The binder covered a largely nonpolar surface of a DUF6973 domain-containing protein from Serratia. This surface comprised the target's N-terminal helix, the loops on either side, and neighboring helices with aromatic and charged side chains. The 91-residue minibinder faced it with a β-sheet and a C-terminal helix.

Target sequence: MLFAAKHPLIALDIGTIEKGSNNISTVAHRFASTGTGENALQYTQPNGSTEGTEVNAFRHTVWQAGITSNHGVDIAKEVGDSHEVNPNAFINSNRTFNTMADADQVTDLLNNQIGRSIGEGNSGRNMQELSSSVLDEFHQNGLYAVKENADGKYVVEKTTLSKEKYNYLKEHYSTLDKNGNSK

Starting binder: MNIKLEKKVKKIIEENMEKYGVDDYKMFVHKDEKDDKIRALALVFKSKYDKEGREQVLVIKINVDPDADDFDEDDIEAKVFDYDEEKSFMQ

Structure prediction before any mutation:
């Protein structure tokens, strides 16, 4: 049964990425992809994929933090695990995969856990505040991203945000409203 | 909820049940915690299935002003959810 059939008001609040919308999914994407130049988050891999990147890691983390902050950890986990081929793929210790899709699934699940932890500590916070907290986590402890090794395999690794990107984005976020739009 | 609002909501329910060929719906009520007044209704209509034989639902949210006896198009938000829509934004 679809999540929206069980929780229609929550499903609308989470929403889908839609230009001009202020639902949680759109705002998470907006904060993840905002900024310009070398200090914005990495949007694409060298091969053009948007999987396993800094933007993808940050977006999933903020998205889950926002859902948790507004609707609780159980709802956020249900949403994050919904439609995953294997929502338990992260439990075993293997972090090297033959495909980007398998690596990205593990990355998303791990970053979703980080997001839920941040959201649980920040109940009732708006998305700008949560995004700032995720920046702190990214810089201090890292988020999961995907690298290709010399053998052409996809490796899930925890990667810290550089001080330069961190300082730029913290300042940039201070110019945005709670929904990630220019003040 | 006053009779005019109830009639208008009932009409929306009947029209969408006919359009989707369904004989059932669910209604969710959102009340403000401070004054216990209704601020929104959510209507859920389960359509038969998407192209892969999976569940599809239409959600209609109606924002309600407790001091008003009517609502208009700006008070209505409608969205179709299916597995592709939920999957594309949960990843």
């Amino acid at each position: 049964m679809l999540f929206a059939a069980k929780h229609p008001l929550i499903a609308l609040d989470i929403g889908t990425i839609e230009k001009g919308s202020n639902n949680i999914s759109t705002v998470a994407h907006r904060f993840a992809s905002t900024g310009t130049g070398e200090n914005a988050l990495q949007y694409t891999q060298p091969n053009g994929s948007t999987e396993g990147t800094e933007v993808n890691a940050f977006r999933h983390t903020v998205w889950q933090a926002g859902i948790t902050s507004n609707h609780g950890v159980d709802i956020a986990k249900e949403v994050g695990d919904s439609h995953e081929v294997n929502p338990n793929a992260f439990i075993n210790s293997n972090r090297t995969f033959n495909t980007m899709a398998d690596a990205d699934q593990v990355t998303d699940l791990l970053n979703n856990q980080i997001g839920r932890s941040i959201g649980e500590g920040n109940s009732g916070r708006n998305m700008q505040e949560l995004s700032s907290s995720v920046l702190d986590e990214f810089h201090q402890n890292g988020l999961y991203a995907v690298k290709e090794n010399a053998d052409g395999k996809y490796v899930v690794e925890k990667t810290t945000l550089s001080k330069e990107k961190y300082n730029y984005l913290k300042e940039h976020y201070s110019t945005l409203d709670k929904n990630g739009n220019s003040k | 909820m006053n009779i005019k609002l109830e009639k208008k909501v009932k009409k929306i329910i009947e029209e969408n049940m006919e359009k989707y060929g369904v004989d059932d719906y669910k209604m969710f009520v959102h009340k403000d915690e401070k004054d216990d007044k209704i601020r929104a209704l959510a209507l859920v209509f389960k359509s038969k299935y998407d192209k892969e034989g999976r569940e599809q639902v239409l959600v209609i949210k109606i924002n309600v002003d407790p001091d008003a006896d009517d609502f208009d198009e700006d008070d209505i938000e409608a969205k179709v959810f299916d597995y592709d829509e939920e999957k594309s934004f949960m990843q």

All structures and binding effects described here came from calculation rather than experiment. Each mutant was made from the current lead, initially the starting binder, and compared with it.

## Mutant 1: V9→I

V9, in the binder's first helix, had no steady contact with the target. With V9→I, the mutant was predicted to bind about as well as the current lead. Isoleucine also stayed out of the interface, although binder F89 gained contact with target W63. The replacement was not kept.

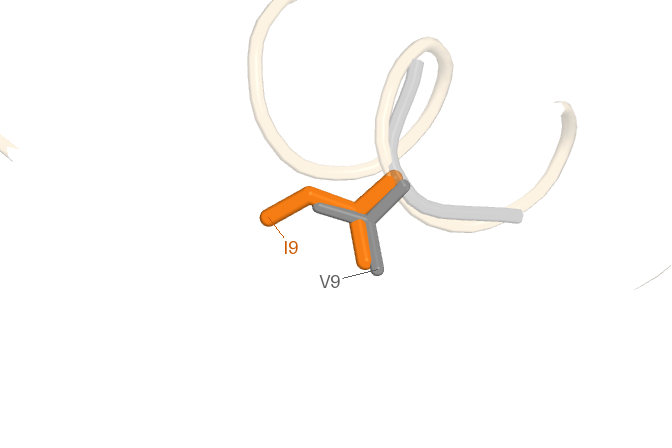
V9→I, with no target residue near enough to draw; close-ups show the old side chain in gray, the new in orange and target residues in blue. In every panel, a dashed line is a polar contact in that particular model; the text goes by what most predictions agree on, which may be fewer bonds.

## Mutant 2: Y83→H

Binder Y83, in the loop before the C-terminal helix, rested against target L2. Incorporating Y83→H reduced the predicted affinity, and tyrosine stayed. The mutant could not be placed on the target with confidence. A smaller, more polar ring may have made a poorer partner for leucine.

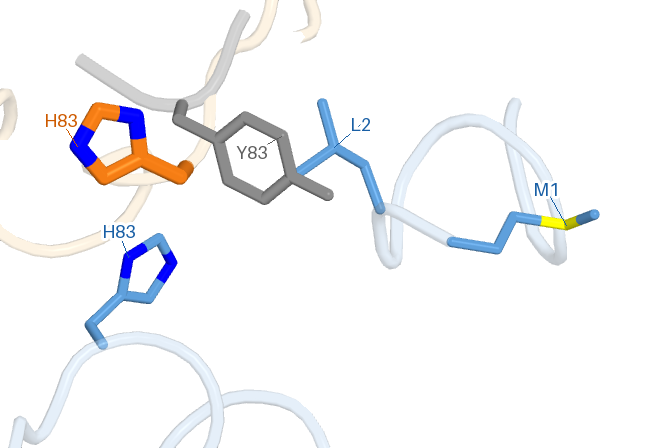
Binder Y83→H with target M1, L2 and H83.

## Mutant 3: M17→K, Q56→E and V64→P

Binder M17, in the first helix, and V64, in a loop, made no steady target contact, while Q56, on strand 3, grazed target L2. Together, M17→K, Q56→E and V64→P were computed to favor binding, and this mutant became the current lead.

The new residues touched the target no more than the old, but the binder shifted. Its F28 moved from target P8 to M1, and its H30 settled against P8 and L9, while its A42 and V44 left L9 and P8, respectively. The gain may have come from this reseating, and no single replacement could be credited.

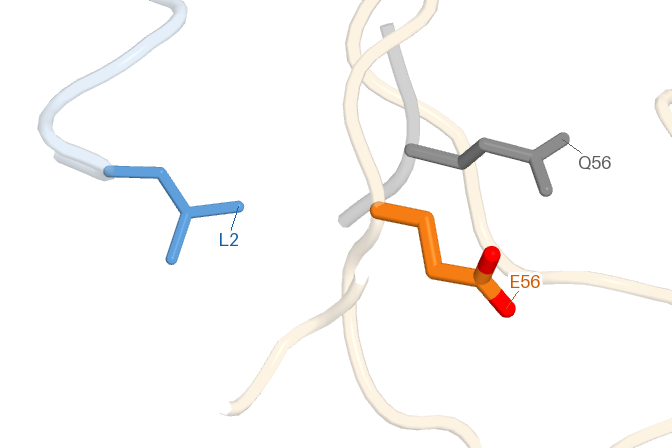
Binder Q56→E with target L2.

## Mutant 4: H30→S

Binder H30, on strand 1, now lay against target P8 and L9. Predicted binding strength for H30→S was lower than for the current lead. Serine only brushed these residues, probably because it was too short to cover the surface that the ring had reached. Histidine was retained.

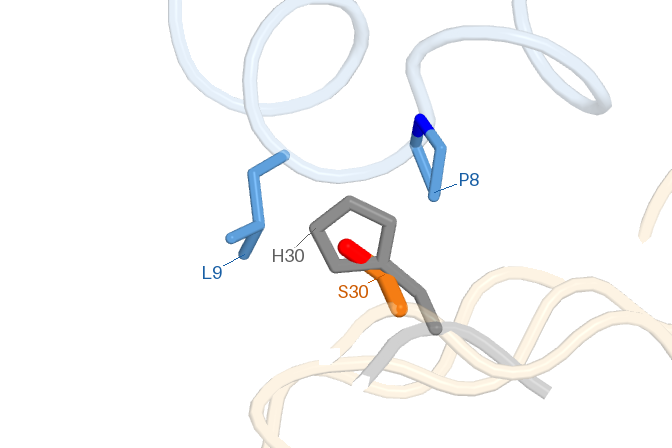
Binder H30→S with target P8 and L9.

## Mutant 5: A40→T

Binder A40, on strand 2, also met target P8 and L9. The A40→T mutant was predicted to bind far more weakly than the current lead and was dropped. No reliable binding arrangement emerged. The likely explanation was a close fit that admitted a methyl group but not a branched side chain carrying a hydroxyl.

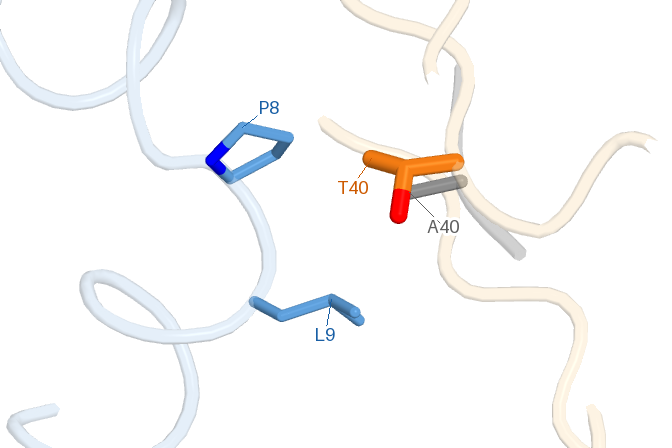
Binder A40→T with target P8 and L9, the mutant overlaid on the earlier design's pose.

## Mutant 6: E6→S

E6 lay in a loop near the binder's N-terminus, without steady target contact. Incorporating E6→S raised the predicted affinity, making this mutant the current lead. Serine made no lasting contact either, so the contacts did not explain the gain.

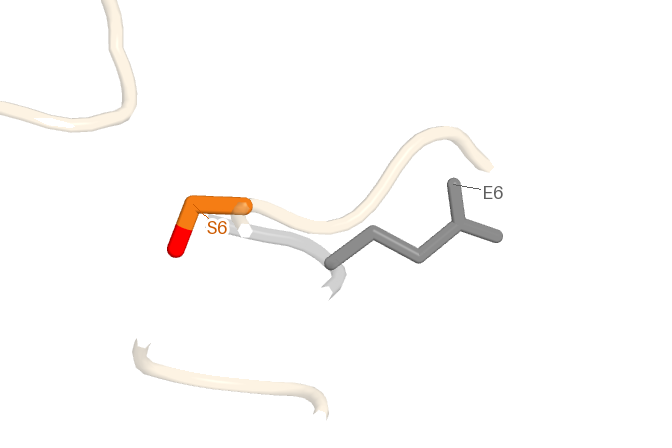
Binder E6→S, with no target residue close enough to show.

## Mutant 7: A68→D

Binder A68 was another loop residue with no regular partner on the target. The computed effect of A68→D on binding was about neutral, and it was not adopted. Aspartate stayed clear of the target, where its charge presumably mattered little. Elsewhere, the backbone of binder K87 gained a hydrogen bond to target H83.

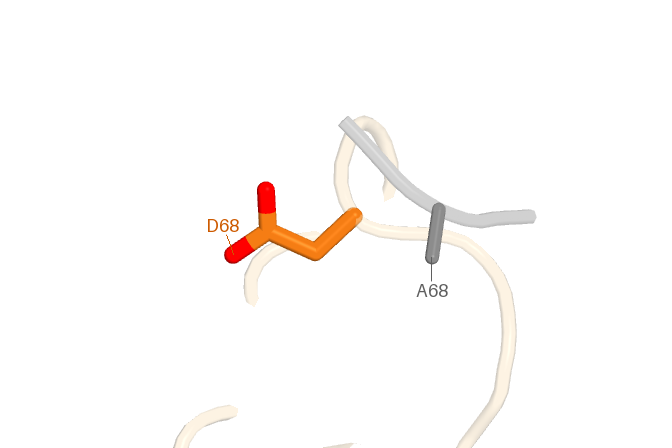
Binder A68→D, with no target residue within drawing range.

## Mutant 8: E86→D

Binder E86, in the C-terminal helix, leaned on target H83 close to the like charges of target E84 and D108. Predicted binding strength for E86→D was about level with the current lead. The shorter aspartate scarcely reached H83 and was no longer close to those acids, so lost packing may have offset reduced repulsion. Glutamate remained.

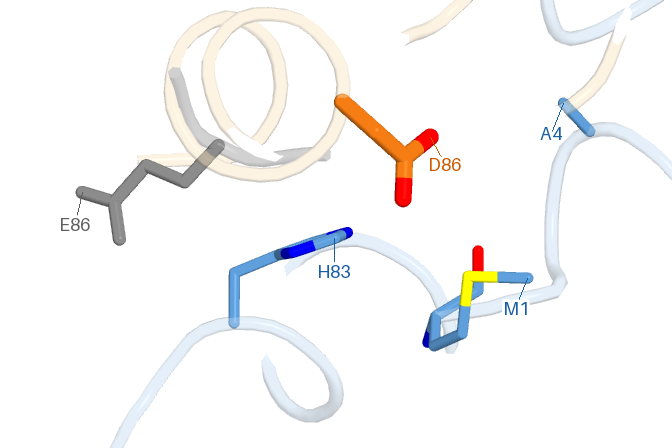
Binder E86→D with target M1, A4 and H83, the old binder overlaid on the new pose.

## Mutant 9: F89→N

In the current lead, F89 of the C-terminal helix nestled among target F3, A11, I14, G15, W63 and V79, its backbone hydrogen-bonded to target S25. The F89→N mutant was predicted to bind about equally well and was not kept.

Asparagine lay instead against target T16 and I17, hydrogen-bonding to the I17 backbone. Binder H30 gained a hydrogen bond to the backbone of target A5, while binder E85 left target L2 and F3 and approached the like charge of E18. An alternative, more polar arrangement may have compensated for the lost aromatic packing.

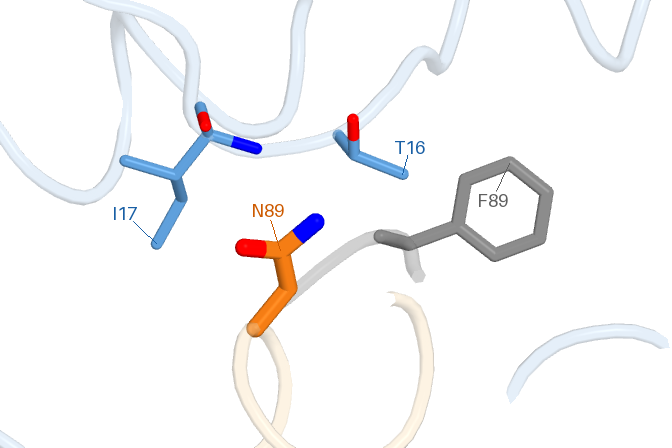
Binder F89→N with target T16 and I17, the old binder overlaid on the new pose.

## Mutant 10: E85→L

Binder E85, in the same helix, touched target L2 and F3 and hydrogen-bonded to the backbone of F3 and A4. Its own backbone bonded to target H83. Incorporating E85→L increased the predicted affinity, and the mutant became the current lead.

Leucine gave up those hydrogen bonds and packed against target F3 and S82. A carboxylate is costly to strip of water, so a nonpolar side chain beside the F3 ring was plausibly worth more than the lost bonds.

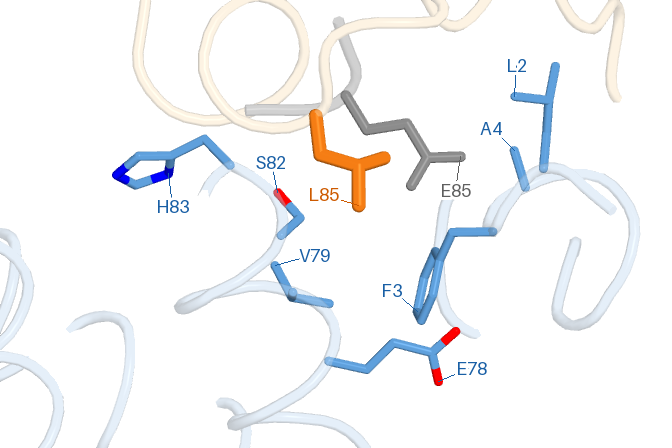
Binder E85→L with nearby target residues, including L2, F3, A4, S82 and H83.

## Mutant 11: K79→P

Binder K79, on strand 4, lay along target T16, hydrogen-bonded to it, and formed a salt bridge with target E18. The computed effect of K79→P on binding was strongly unfavorable, and lysine stayed.

Proline touched only target L12. Binder V57, V59 and F89 lost target A5, A4 and A11, respectively, although binder R39 reached L9 and binder D84 reached H83. Besides removing the polar contacts, proline may have distorted the strand, since it lacks a backbone amide hydrogen.

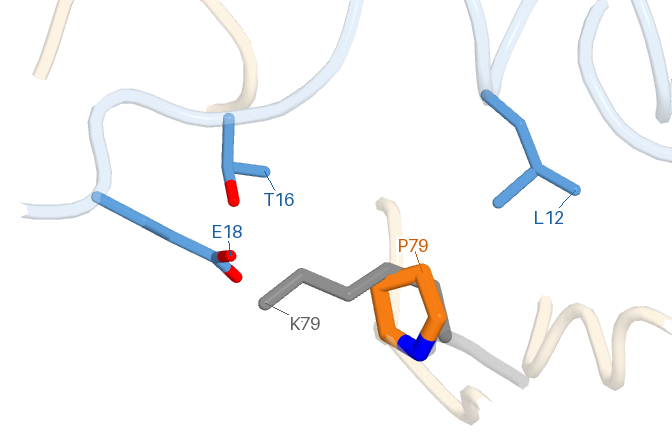
Binder K79→P with target L12, T16 and E18.

## Mutant 12: E55→L, V59→I and E86→F

Binder E55, in a loop, skimmed target L2; V59, on strand 3, contacted target A4, P8 and L12; and E86 sat near the like charge of target D108. With E55→L, V59→I and E86→F combined, predicted binding strength fell far below that of the current lead, and none was kept.

L55 still only skimmed L2, I59 lost A4, and F86 made glancing contact with target V79 and H83. Binder V57, F81 and F89 lost target A5, A4 and F3, respectively, while binder V44 gained L2 and F81 gained G15 and T16. Added bulk may have disturbed the fit, but the loss could not be assigned to one replacement.

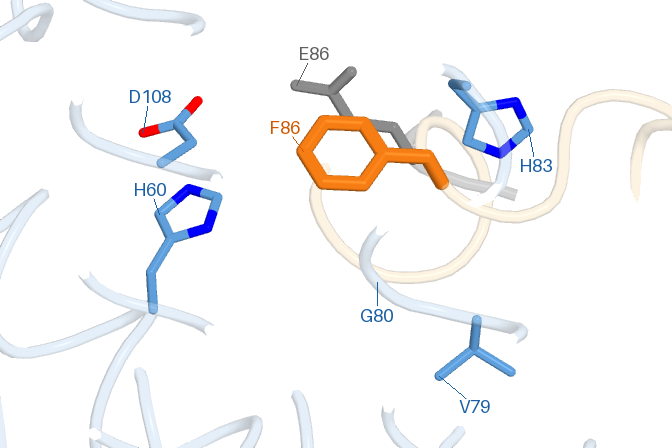
Binder E86→F with target H60, V79, G80, H83 and D108.

## Mutant 13: M90→L

Binder M90, in the C-terminal helix, packed against target R59, H60 and W63, with a hydrogen bond from its backbone to R59. The M90→L mutant was predicted to bind much like the current lead and was not adopted. Leucine preserved that bond and the packing on H60 and W63, which probably sufficed. Binder E86 also gained a hydrogen bond to H60.

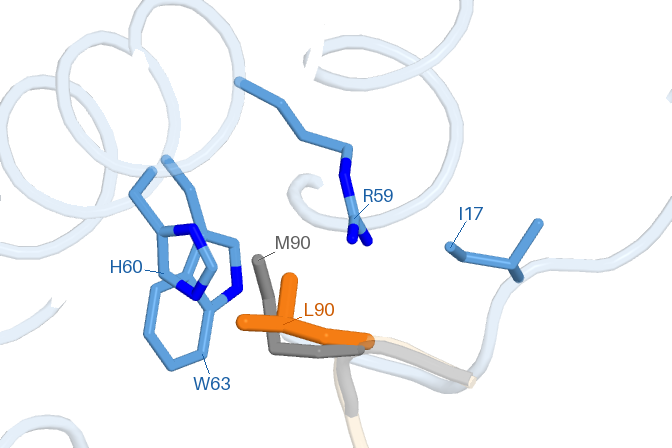
Binder M90→L with target I17, R59, H60 and W63.

## Mutant 14: F81→W

Binder F81, on strand 4, covered target A4, A11 and L12. Incorporating F81→W lowered the predicted affinity, so phenylalanine stayed.

Tryptophan lost L12, and the binder shifted. Its V59, K79 and L85 lost their packing on target A4, T16 and F3, respectively, while L85 moved to T16 and E86 to L2 and the F3 backbone. The larger ring appeared to displace neighbors from an already well-filled site.

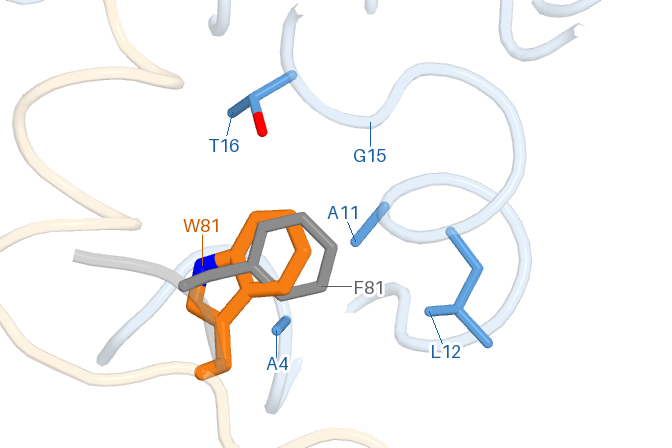
Binder F81→W with target A4, A11, L12, G15 and T16.

## Mutant 15: E56→R

Binder E56, on strand 3, had only marginal contact with target L2. E56→R was computed to leave binding essentially unchanged and was not retained. Arginine was equally peripheral, which suggested that the sign of the charge here mattered little.

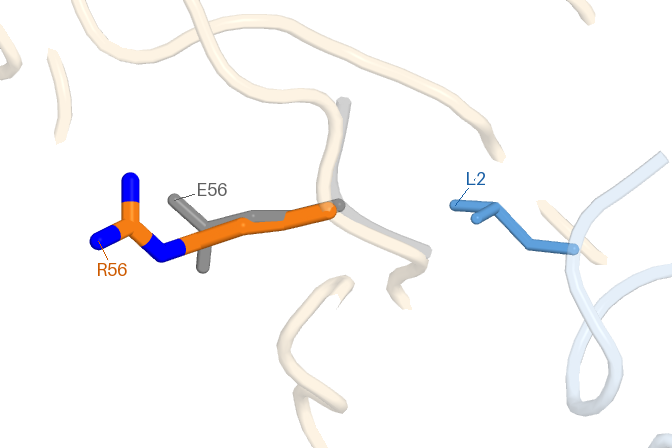
Binder E56→R with target L2.

## Mutant 16: E77→A

Binder E77, on strand 4, rested on target L12. Predicted binding strength for E77→A roughly matched the current lead, which stood. Alanine made no steady contact, implying that glutamate had added little to the packing around L12.

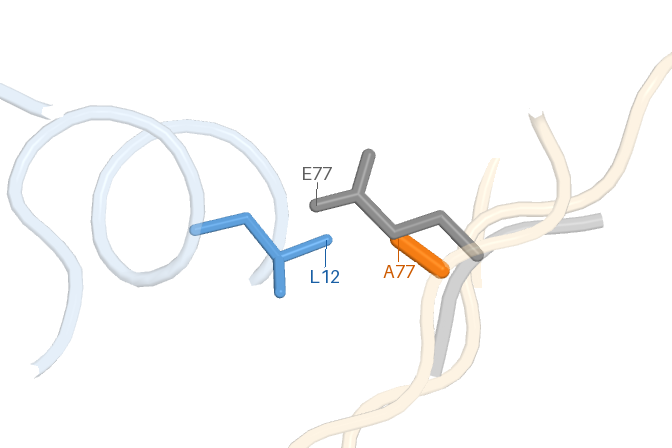
Binder E77→A with target L12.

## The resulting design

The best design was mutant 10, carrying E6→S, M17→K, Q56→E, V64→P and E85→L. It was predicted to bind far better than the starting binder, with a confidently modelled interface.

Final binder: MNIKLSKKVKKIIEENKEKYGVDDYKMFVHKDEKDDKIRALALVFKSKYDKEGREEVLVIKINPDPDADDFDEDDIEAKVFDYDLEKSFMQ

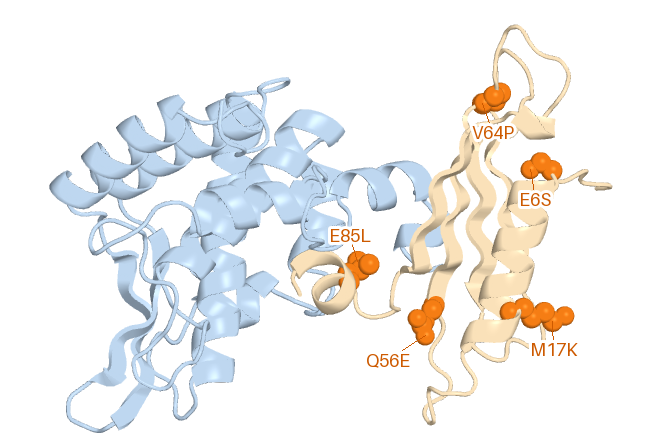
The final complex, with the target in pale blue, the binder in pale orange, and side chains differing from the start as orange spheres.

## What the target wanted

The predictions favored a closely fitted sheet over the target's N-terminal helix: small A40 and longer-reaching H30 against target P8 and L9, compact V57 and V59 around target A4, and F81 over A4, A11 and L12. They also favored binder K79 as the polar partner of target T16 and E18, and tyrosine over histidine at binder position 83.

On the binder's C-terminal helix, nonpolar L85 was preferred to glutamate beside target F3. Methionine or leucine at 90 served against target H60 and W63. F89 made extensive contacts, yet asparagine was tolerated there, and binder positions 56, 77 and 86 also accepted change.

The predictions disfavored enlarging binder A40 to threonine or F81 to tryptophan, shortening H30 to serine, placing proline at 79, and introducing L55, I59 and F86 together. Fit appeared to matter more than added hydrophobic bulk.